# Interface variants of a minibinder against a gammaproteobacterial Fe2OG dioxygenase domain-containing protein

## The starting design and its pose

The starting design is a 90-residue minibinder that lays its first two helices against a largely helical surface of an Fe2OG dioxygenase domain-containing protein from Gammaproteobacteria. All structures and outcomes here are computed by a predictive model rather than measured, and real binding may differ.

Target sequence: MPPTSPTPTNPHPRLPPDHTGNPMNTQIAQITQSLAANGCAYITPSDALYDEQDWELMNQVLANSTLPWEKILIGDADEENDLYVARFMTDRDRPTVVNHALSELIIPRVCNDNVMSLFRKLMGDDAFYVRRMQVNRMKAGSFIGRHLDTDSNPDYQYSIVLQLGTYFSGGQFVVYDRDGNLRNDIKPEPRSVIISDCSYPHEVQQVTAGERVSLVFFVSRHADRNRRVY

Starting binder sequence: MEELWLKLLKRFDEFPKENKVTLLGASKQIVGYLAKLYGIDPSFAQEFGNTIDNALNAVKAGDKEKEKEYVEKVKKLLEEFVKRVAAKKQ

The two are predicted to dock like this:
């Protein structure tokens, strides 16, 4: 009878440094619960989706004055706005990558394996697609009026807001239900992520000081459908 | 980061004018940040920034001869920068 106690050849034993189980599964449950309860989920700063180098690359590249900034006064859902937008992927007729030099760098890092795995779990392993990506730059006085993202594209399911590290005051991300009742009010921290259900109205309140810079992208179950076709 | 950026810059001529402007502007920001992070001589960051500004002016003016001249200098400076950062990491 061979007397050996545990051997190092067991490929599945509990690893000593991980006593918390699978953090991604716990995070998924928390995100799902928040989406159901509040129409959005707030992921506090961490390295789970993007590491320090990813965040710092985005901070340095996306607040750049040489980006093709476009002043937006009326949004795609006919809301009043006051902000600047630089686009990496547009979705007027169909999803189209623009700003190719930087998009080749930015899009794969924003839509990395961790992020894609997260959305695969949130959306039930059905096919999903990143449809639109842009940077929003909001100076003092800037705002994004209350709107419903599905008014601009009815197939959008989630919008994702990556908060960059510039200083700002005001600029709360505020979510409502269809009756106008407040569901959530978030002051986003640097390196935080908001996942927002596109079926809930929301706004970004006026920035009162500094500059609020965020990267926003949208996901859908439909790759090429637009509001005119369906 | 700096090595990835050098690879992107080596493809500079493939991009349309607007993308060239954006790429040069981002290069100035990245090198400025990394130079501070790794303690690279400020005079290097200043020379790099000045060369970027000259390249930007040439691109915006449509001056292809000066664009080529300054962009080649930007690439050589970034190659040197990659080496300096590697030396600091050791």
């Amino acid at each position: 009878m061979p007397p050996t106690s545990p051997t190092p050849t067991n490929p599945h034993p509990r690893l000593p440094p991980d006593h918390t189980g699978n953090p991604m599964n716990t995070q998924i449950a928390q995100i799902t619960q928040s989406l159901a309860a509040n129409g959005c989920a707030y992921i506090t700063p961490s390295d789970a989706l993007y590491d320090e180098q990813d965040w710092e690359l985005m901070n340095q590249v996306l607040a750049n004055s040489t980006l093709p900034w476009e002043k937006i006064l009326i949004g795609d859902a006919d809301e009043e706005n006051d902000l600047y937008v630089a686009r990496f992927m547009t979705d007027r007729d169909r999803p189209t990558v623009v700003n190719h030099a930087l998009s080749e760098l930015i899009i794969p890092r924003v839509c990395n394996d961790n992020v894609m795995s997260l959305f695969r779990k949130l959306m039930g392993d059905d096919a999903f697609y990143v449809r639109r990506m842009q940077v929003n730059r909001m100076k003092a006085g800037s705002f994004i009026g209350r709107h419903l993202d599905t008014d601009s594209n009815p197939d959008y399911q989630y919008s994702i807001v990556l908060q960059l590290g510039t200083y700002f005051s005001g600029g709360q991300f505020v979510v409502y239900d269809r009756d106008g009742n407040l569901r959530n009010d978030i002051k986003p921290e640097p390196r935080s992520v908001i996942i927002s259900d596109c079926s809930y109205p929301h706004e970004v309140q006026q920035v009162t000081a500094g500059e609020r810079v965020s990267l926003v992208f949208f996901v859908s179950r439909h790759a090429d459908r637009n509001r005119r076709v369906y | 980061m700096e090595e990835l950026w050098l690879k992107l810059l080596k493809r500079f001529d493939e991009f349309p004018k607007e993308n060239k402007v954006t790429l040069l502007g981002a290069s100035k920001q990245i090198v400025g940040y990394l130079a501070k992070l790794y303690g690279i001589d400020p005079s290097f960051a200043q020379e790099f920034g000045n060369t970027i500004d000259n390249a930007l002016n040439a691109v915006k003016a449509g001056d292809k001869e000066k664009e080529k001249e300054y962009v080649e200098k930007v690439k050589k400076l970034l190659e040197e920068f990659v080496k300096r950062v590697a030396a600091k990491k050791q």

At the binder's N-terminus, Met1 rests on target Leu57. Along helix 1, Leu4 meets target Leu105, Trp5 covers target Val61, Leu102 and Leu105, and Arg11 forms a salt bridge with target Glu104. Phe15, in the following loop, lies against target His100 and Ala101.

Helix 2 sets Glu18 against target Pro68, while Asn19 touches target Asn99 and hydrogen bonds to the backbone of His100 and Ala101. Binder Thr22 and Gly25 form hydrogen bonds with target Thr66 and Asn64, respectively. Farther along, Ala26 meets target Leu102, Ile30 meets target Val61, and Tyr33 lies across target Glu56 and Gln60.

Each variant is made from, and compared with, the incumbent, meaning the best design up to that point.

## Helix 2 and the flanking N-terminal contacts

N19Q scores about level with the starting design, which remains the incumbent. Glutamine carries the same amide on a longer side chain, keeping the contact with target Asn99 and the hydrogen bonds to the His100 and Ala101 backbone. It adds packing against target His100, while binder Gly25 loses its bond to target Asn64, and these differences may offset each other.

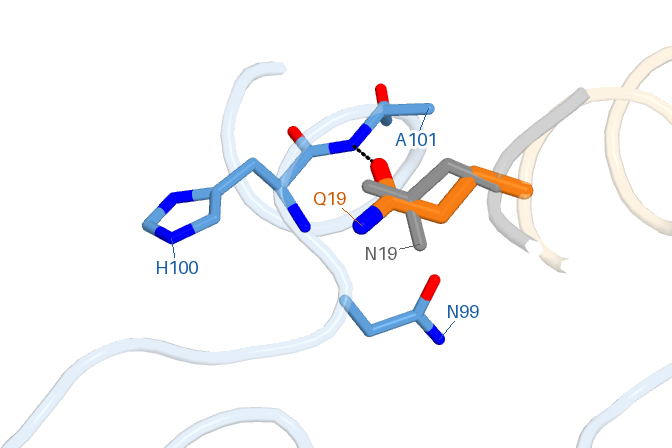
N19Q beside target Asn99, His100 and Ala101, with the old side chain in gray, the new one in orange and target residues in blue. Each close-up shows one of several predicted models, with close polar atoms joined by dashes; the text goes by what most predictions agree on, which may be fewer bonds.

Q29I is predicted to weaken binding greatly. Binder Gln29 only grazes target Gln60 and Asn64, yet with isoleucine there the model cannot place the binder reliably. So light a contact does not explain the size of the loss, although a branched, nonpolar side chain may be ill suited to these polar neighbors.

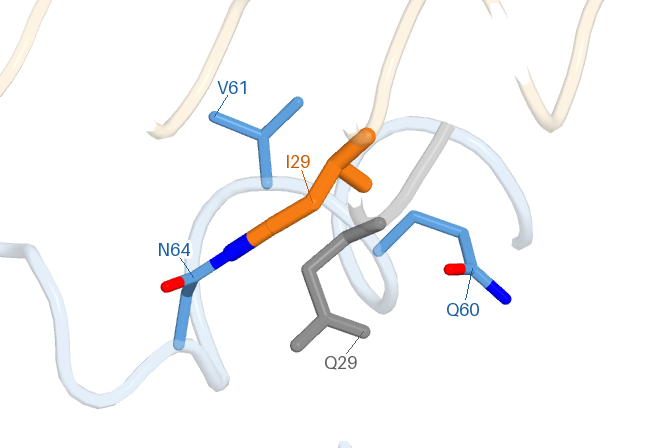
Q29I with target Gln60, Val61 and Asn64.

M1Y+G25H+Y33E scores far below the incumbent, and its pose is uncertain. The changes put a ring where Met1 meets target Leu57, add bulk where the Gly25 backbone approaches target Asn64, and replace Tyr33 with a carboxylate near target Glu56. Crowding and charge repulsion are both plausible, but their effects cannot be separated.

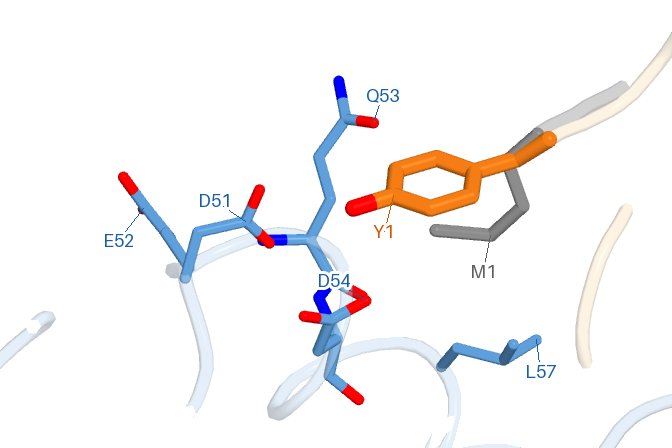
M1Y, superimposed on the earlier design's pose, near target Gln53, Asp54 and Leu57.

With Q29N, predicted affinity is higher, and this variant becomes the incumbent. Where glutamine made only glancing contact, Asn29 packs against target Gln60 and hydrogen bonds to its backbone. The shorter side chain seems to hold its amide at a more useful distance, enough to outweigh the loss of the bond between binder Gly25 and target Asn64.

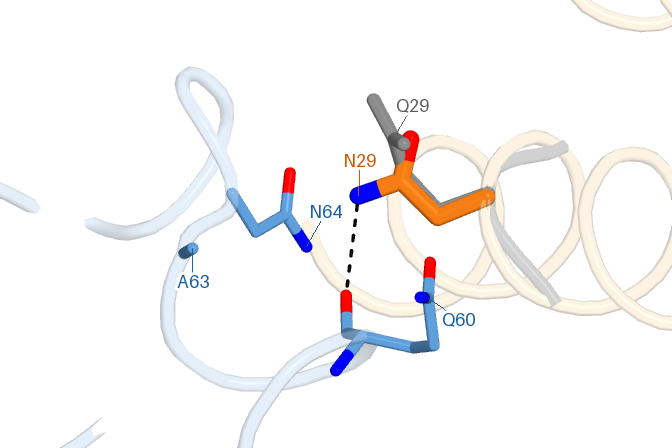
Q29N with target Gln60, Ala63 and Asn64.

M1I+R11K+N29T is computed to be strongly unfavorable and yields no dependable pose. It alters the Met1 contact with target Leu57, the Arg11 salt bridge to target Glu104 and the Asn29 bond to target Gln60 all at once. Lysine retains the charge of arginine but lacks its broad hydrogen-bonding group; whether that matters here is unresolved.

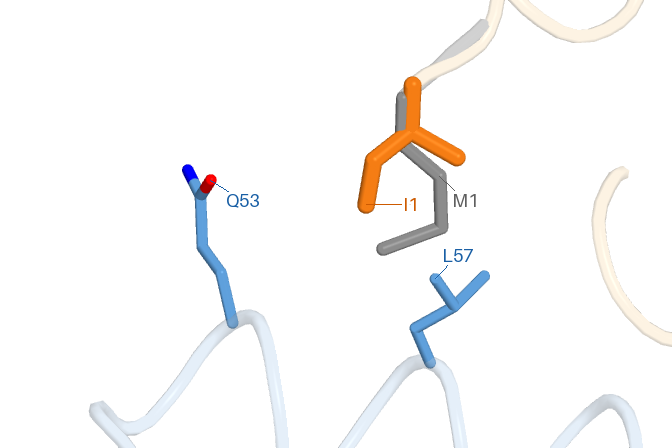
M1I, overlaid on the earlier design's pose, beside target Gln53 and Leu57.

Predicted affinity is much lower for W5L+V21N+Y33N, which the model also fails to dock with confidence. Binder Val21 only brushes target Thr66, but Trp5 spans target Val61, Leu102 and Leu105, and Tyr33 covers target Glu56 and Gln60. Removing both aromatic rings probably sacrifices considerable packing, though no single change can be blamed.

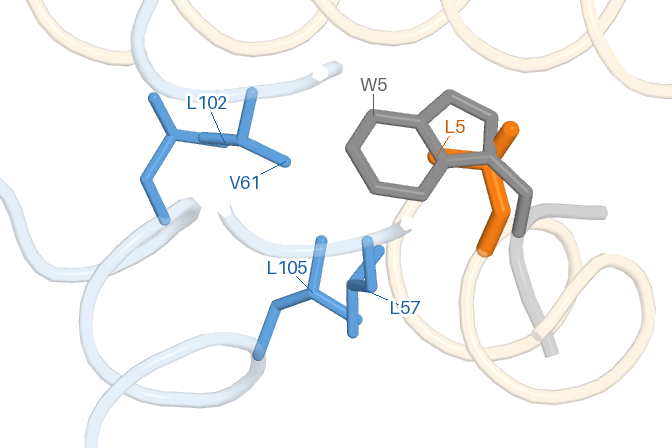
W5L among target Leu57, Val61, Leu102 and Leu105.

## The target loop at Thr66 and Pro68

V21T scores below the incumbent. The faint contact of binder Val21 with target Thr66 gives way to a hydrogen bond from the Thr21 backbone. Binder Leu8 and Phe15 gain contacts with target Ala101 and His100, respectively, while Glu18 leaves target Pro68. These mixed shifts do not readily account for the decline, and they show that an added hydrogen bond need not improve a design.

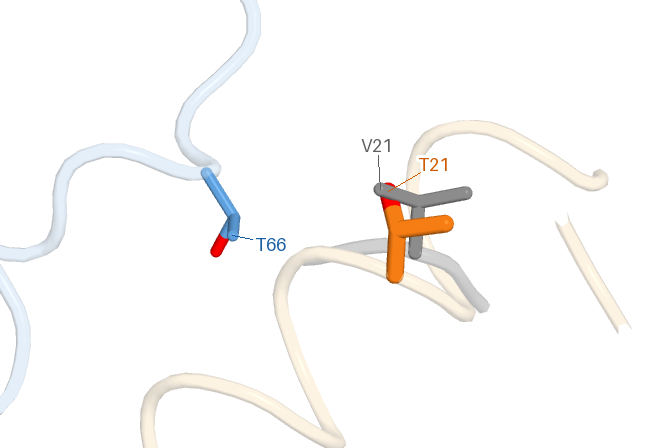
V21T next to target Thr66.

V21H is likewise predicted to weaken binding. The imidazole lies more fully against target Thr66 than valine does, so the contacts offer no clear cause. Threonine and histidine are both more polar than valine, which suggests a preference for a nonpolar residue here.

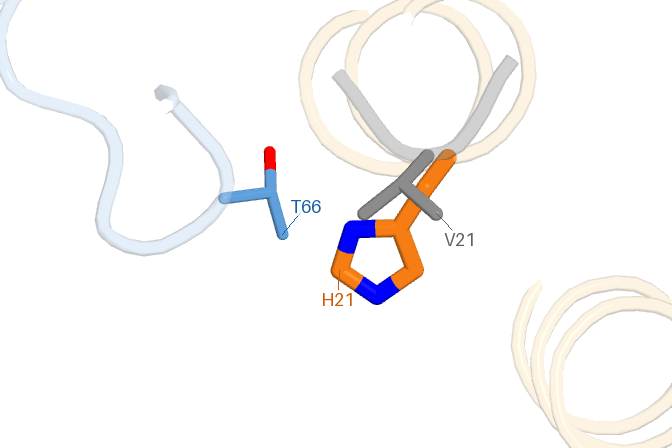
V21H next to target Thr66.

E18F is computed to be highly unfavorable. Binder Glu18 rests against target Pro68, and although aromatic rings often stack well on proline, this variant has no reliable pose. Glutamate may help by stabilizing the start of helix 2 or by keeping this edge well solvated.

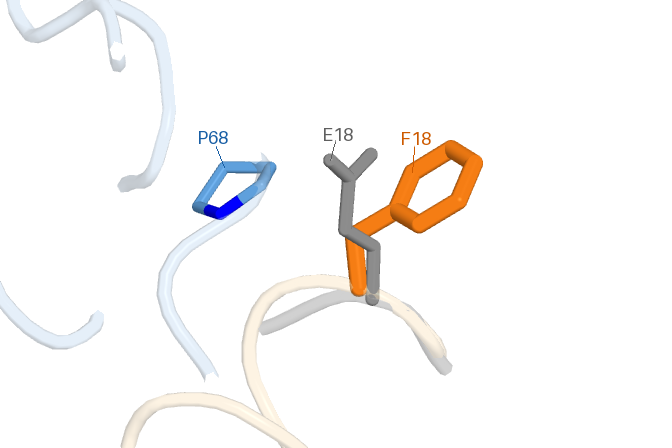
E18F, placed on the earlier design's pose, beside target Pro68.

## The target surfaces around Gln60 and from Asn99 to Arg109

Y33L scores far below the incumbent. Binder Tyr33 lies over target Glu56 and Gln60, whereas leucine leaves the binder's placement uncertain. A broad ring with a polar tip probably suits these long polar side chains better than a short aliphatic group does. This reading agrees with the poor outcomes of the combinations containing Y33E and Y33N.

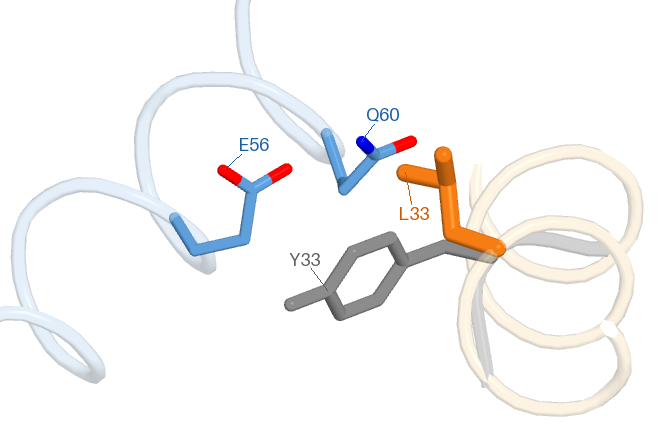
Y33L, superimposed on the earlier design's pose, with target Glu56 and Gln60.

For L4Q+E18F+N19Q, predicted affinity is lower. Binder Gln4 exchanges leucine's packing on target Leu105 and Arg109 for a hydrogen bond to Arg109, and Phe18 keeps the contact with target Pro68. Gln19 touches target Asn99 and His100 and bonds to the His100 and Ala101 backbone, bonds that Asn19 lacks in the current incumbent. Binder Leu8 and Ile30 also gain contacts with target Ala101 and Leu57, respectively. The loss is milder than with E18F alone, so one or both accompanying changes appear to compensate in part.

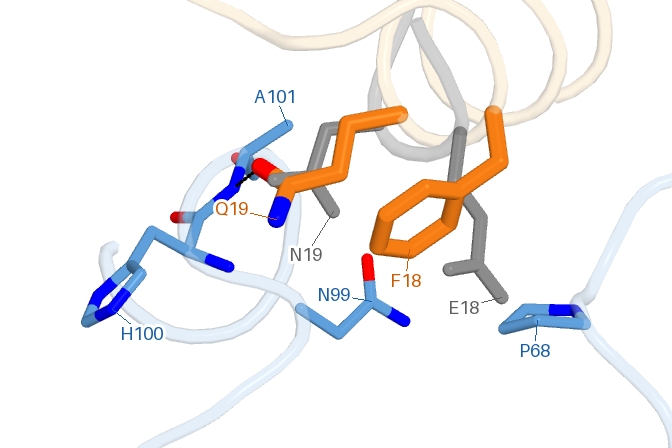
N19Q and E18F with target Pro68, Asn99, His100 and Ala101.

N19T is predicted to weaken binding sharply. In the incumbent, Asn19 sits against target Asn99 and Ala101; with threonine, no trustworthy arrangement emerges. Threonine is shorter and branches close to the main chain, so it may be unable to reach this part of the target.

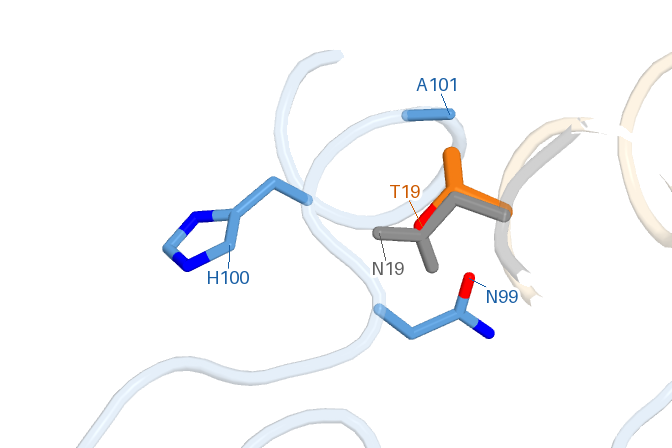
N19T, overlaid on the earlier design's pose, near target Asn99, His100 and Ala101.

N29T on its own is computed to be unfavorable. Binder Thr29 still packs against target Gln60 but lacks the hydrogen bond to its backbone, supporting the inference that this bond underlies the advantage of asparagine. The penalty is smaller than for M1I+R11K+N29T, implying that M1I, R11K or both add to that variant's loss.

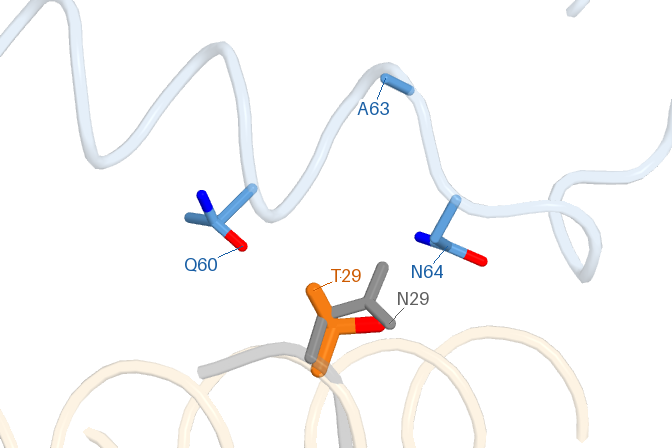
N29T with target Gln60, Ala63 and Asn64.

L4V+F15A+V21I has a much lower predicted affinity, and its binding mode is unresolved. Valine shortens the binder side chain that meets target Leu105 and Arg109, alanine removes the ring resting on target Ala101, and isoleucine enlarges the residue beside target Thr66. Lost hydrophobic coverage is a reasonable explanation, but the individual contributions are unknown.

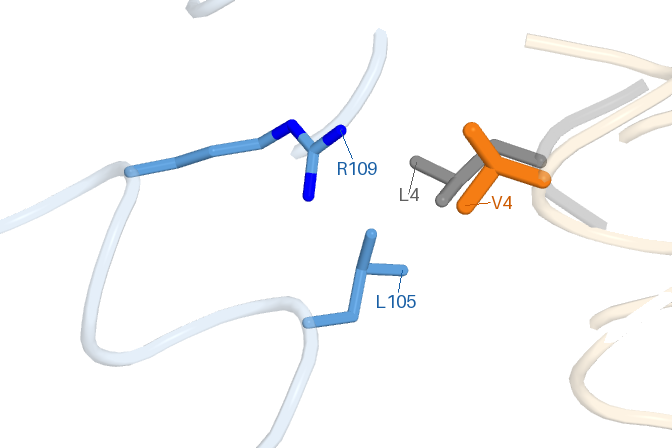
L4V beside target Leu105 and Arg109.

N19E scores far above the incumbent and replaces it, carrying Q29N forward. Binder Glu19 keeps the contacts of asparagine with target Asn99 and Ala101, adds His100, and hydrogen bonds to the backbone of His100 and Ala101. Binder Leu23 also comes against target Ala101.

Target His100 and Ala101 begin a helix, where exposed backbone NH groups and a partial positive charge commonly attract a carboxylate. Glutamine has similar reach and bonds to the same residues, yet gives no clear gain in the starting design. Charge is therefore a likely source of the improvement, although the two changes are made in different backgrounds.

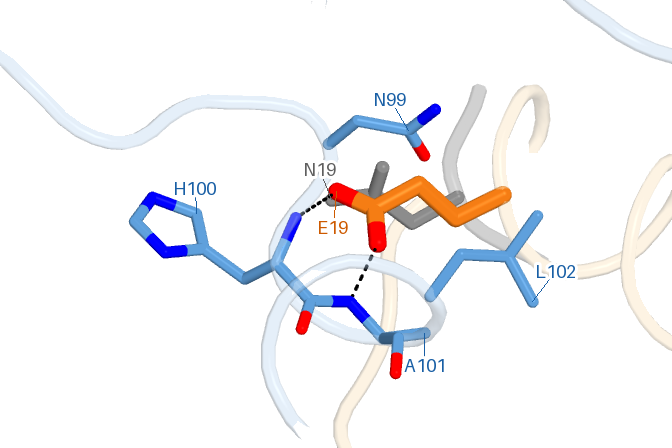
N19E with target Asn99, His100, Ala101 and Leu102.

## The hydrophobic center of the interface

W5M+T22G+I30V is predicted to strengthen binding and becomes the incumbent. Of the contacts that Trp5 makes with target Val61, Leu102 and Leu105, Met5 keeps only Leu105. Gly22 gives up the threonine's hydrogen bond to the target Thr66 backbone and its packing on Leu67 and Leu102, and merely skims the surface. Val30 settles against target Leu57, which Ile30 hardly reaches in the preceding incumbent.

Elsewhere, binder Met1 trades target Glu56 for Leu105 and Arg109, and Leu8 gains target Glu104, while Leu4 and Glu19 lose packing against target Arg109 and Ala101, respectively. All three new residues are smaller, which may let the helices seat more comfortably, but the benefit can be assigned only to the combination.

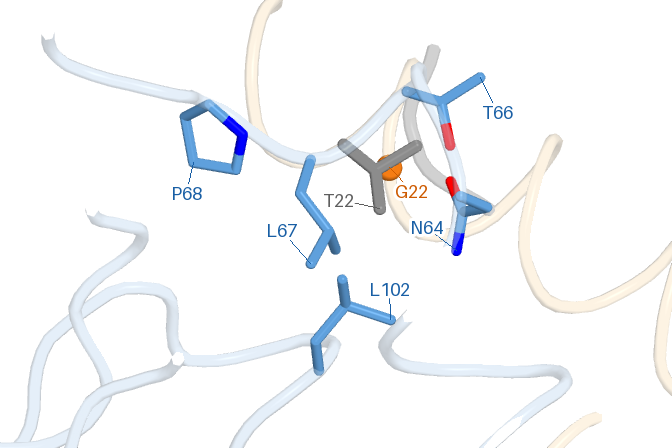
T22G with target Asn64, Thr66, Leu67, Pro68 and Leu102.

## The interface as a whole

The best design in the series is W5M+N19E+T22G+Q29N+I30V. It scores far above the starting design, and its interface is predicted with confidence.

Final binder sequence: MEELMLKLLKRFDEFPKEEKVGLLGASKNVVGYLAKLYGIDPSFAQEFGNTIDNALNAVKAGDKEKEKEYVEKVKKLLEEFVKRVAAKKQ

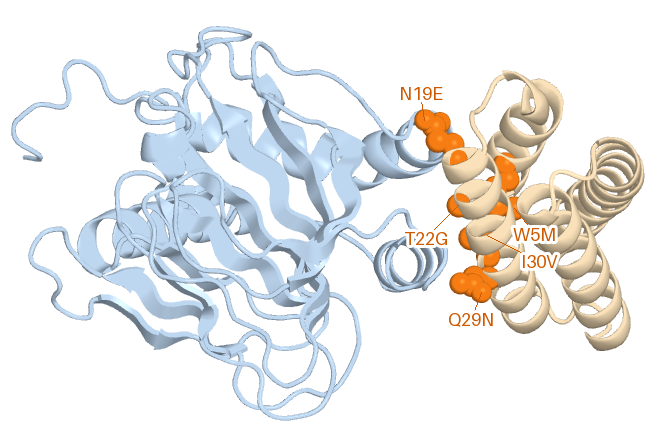
The final complex, with the target in pale blue, the binder in pale orange and side chains that differ from the start as orange spheres.

The predictions favor a binder whose helix 2 hydrogen bonds to the target backbone through side chains of well-matched length and charge. These are glutamate at position 19, facing target His100 and Ala101, and asparagine at position 29, facing target Gln60. They also favor keeping Tyr33 over target Glu56, Leu57 and Gln60, Glu18 at the start of helix 2, and the nonpolar Val21 beside target Thr66.

Around these positions, the preferred design covers target Leu105 with Met1, Leu4, Met5 and Leu8, target Ala101 with Phe15 and Leu23, target Val61 with Ala26, and target Leu57 with Val30 and Leu34. It retains the salt bridge from Arg11 to target Glu104. None of these supporting residues is tested alone, and the smaller residues at binder positions 5, 22 and 30 are favored only as a set.

The predictions argue against threonine at binder position 19, isoleucine or threonine at 29, threonine or histidine at 21, phenylalanine at 18, and removal of the ring at 33. Extra contacts alone are a poor guide to predicted affinity on this surface, where the clearest gains come from placing a suitable polar group against exposed target backbone.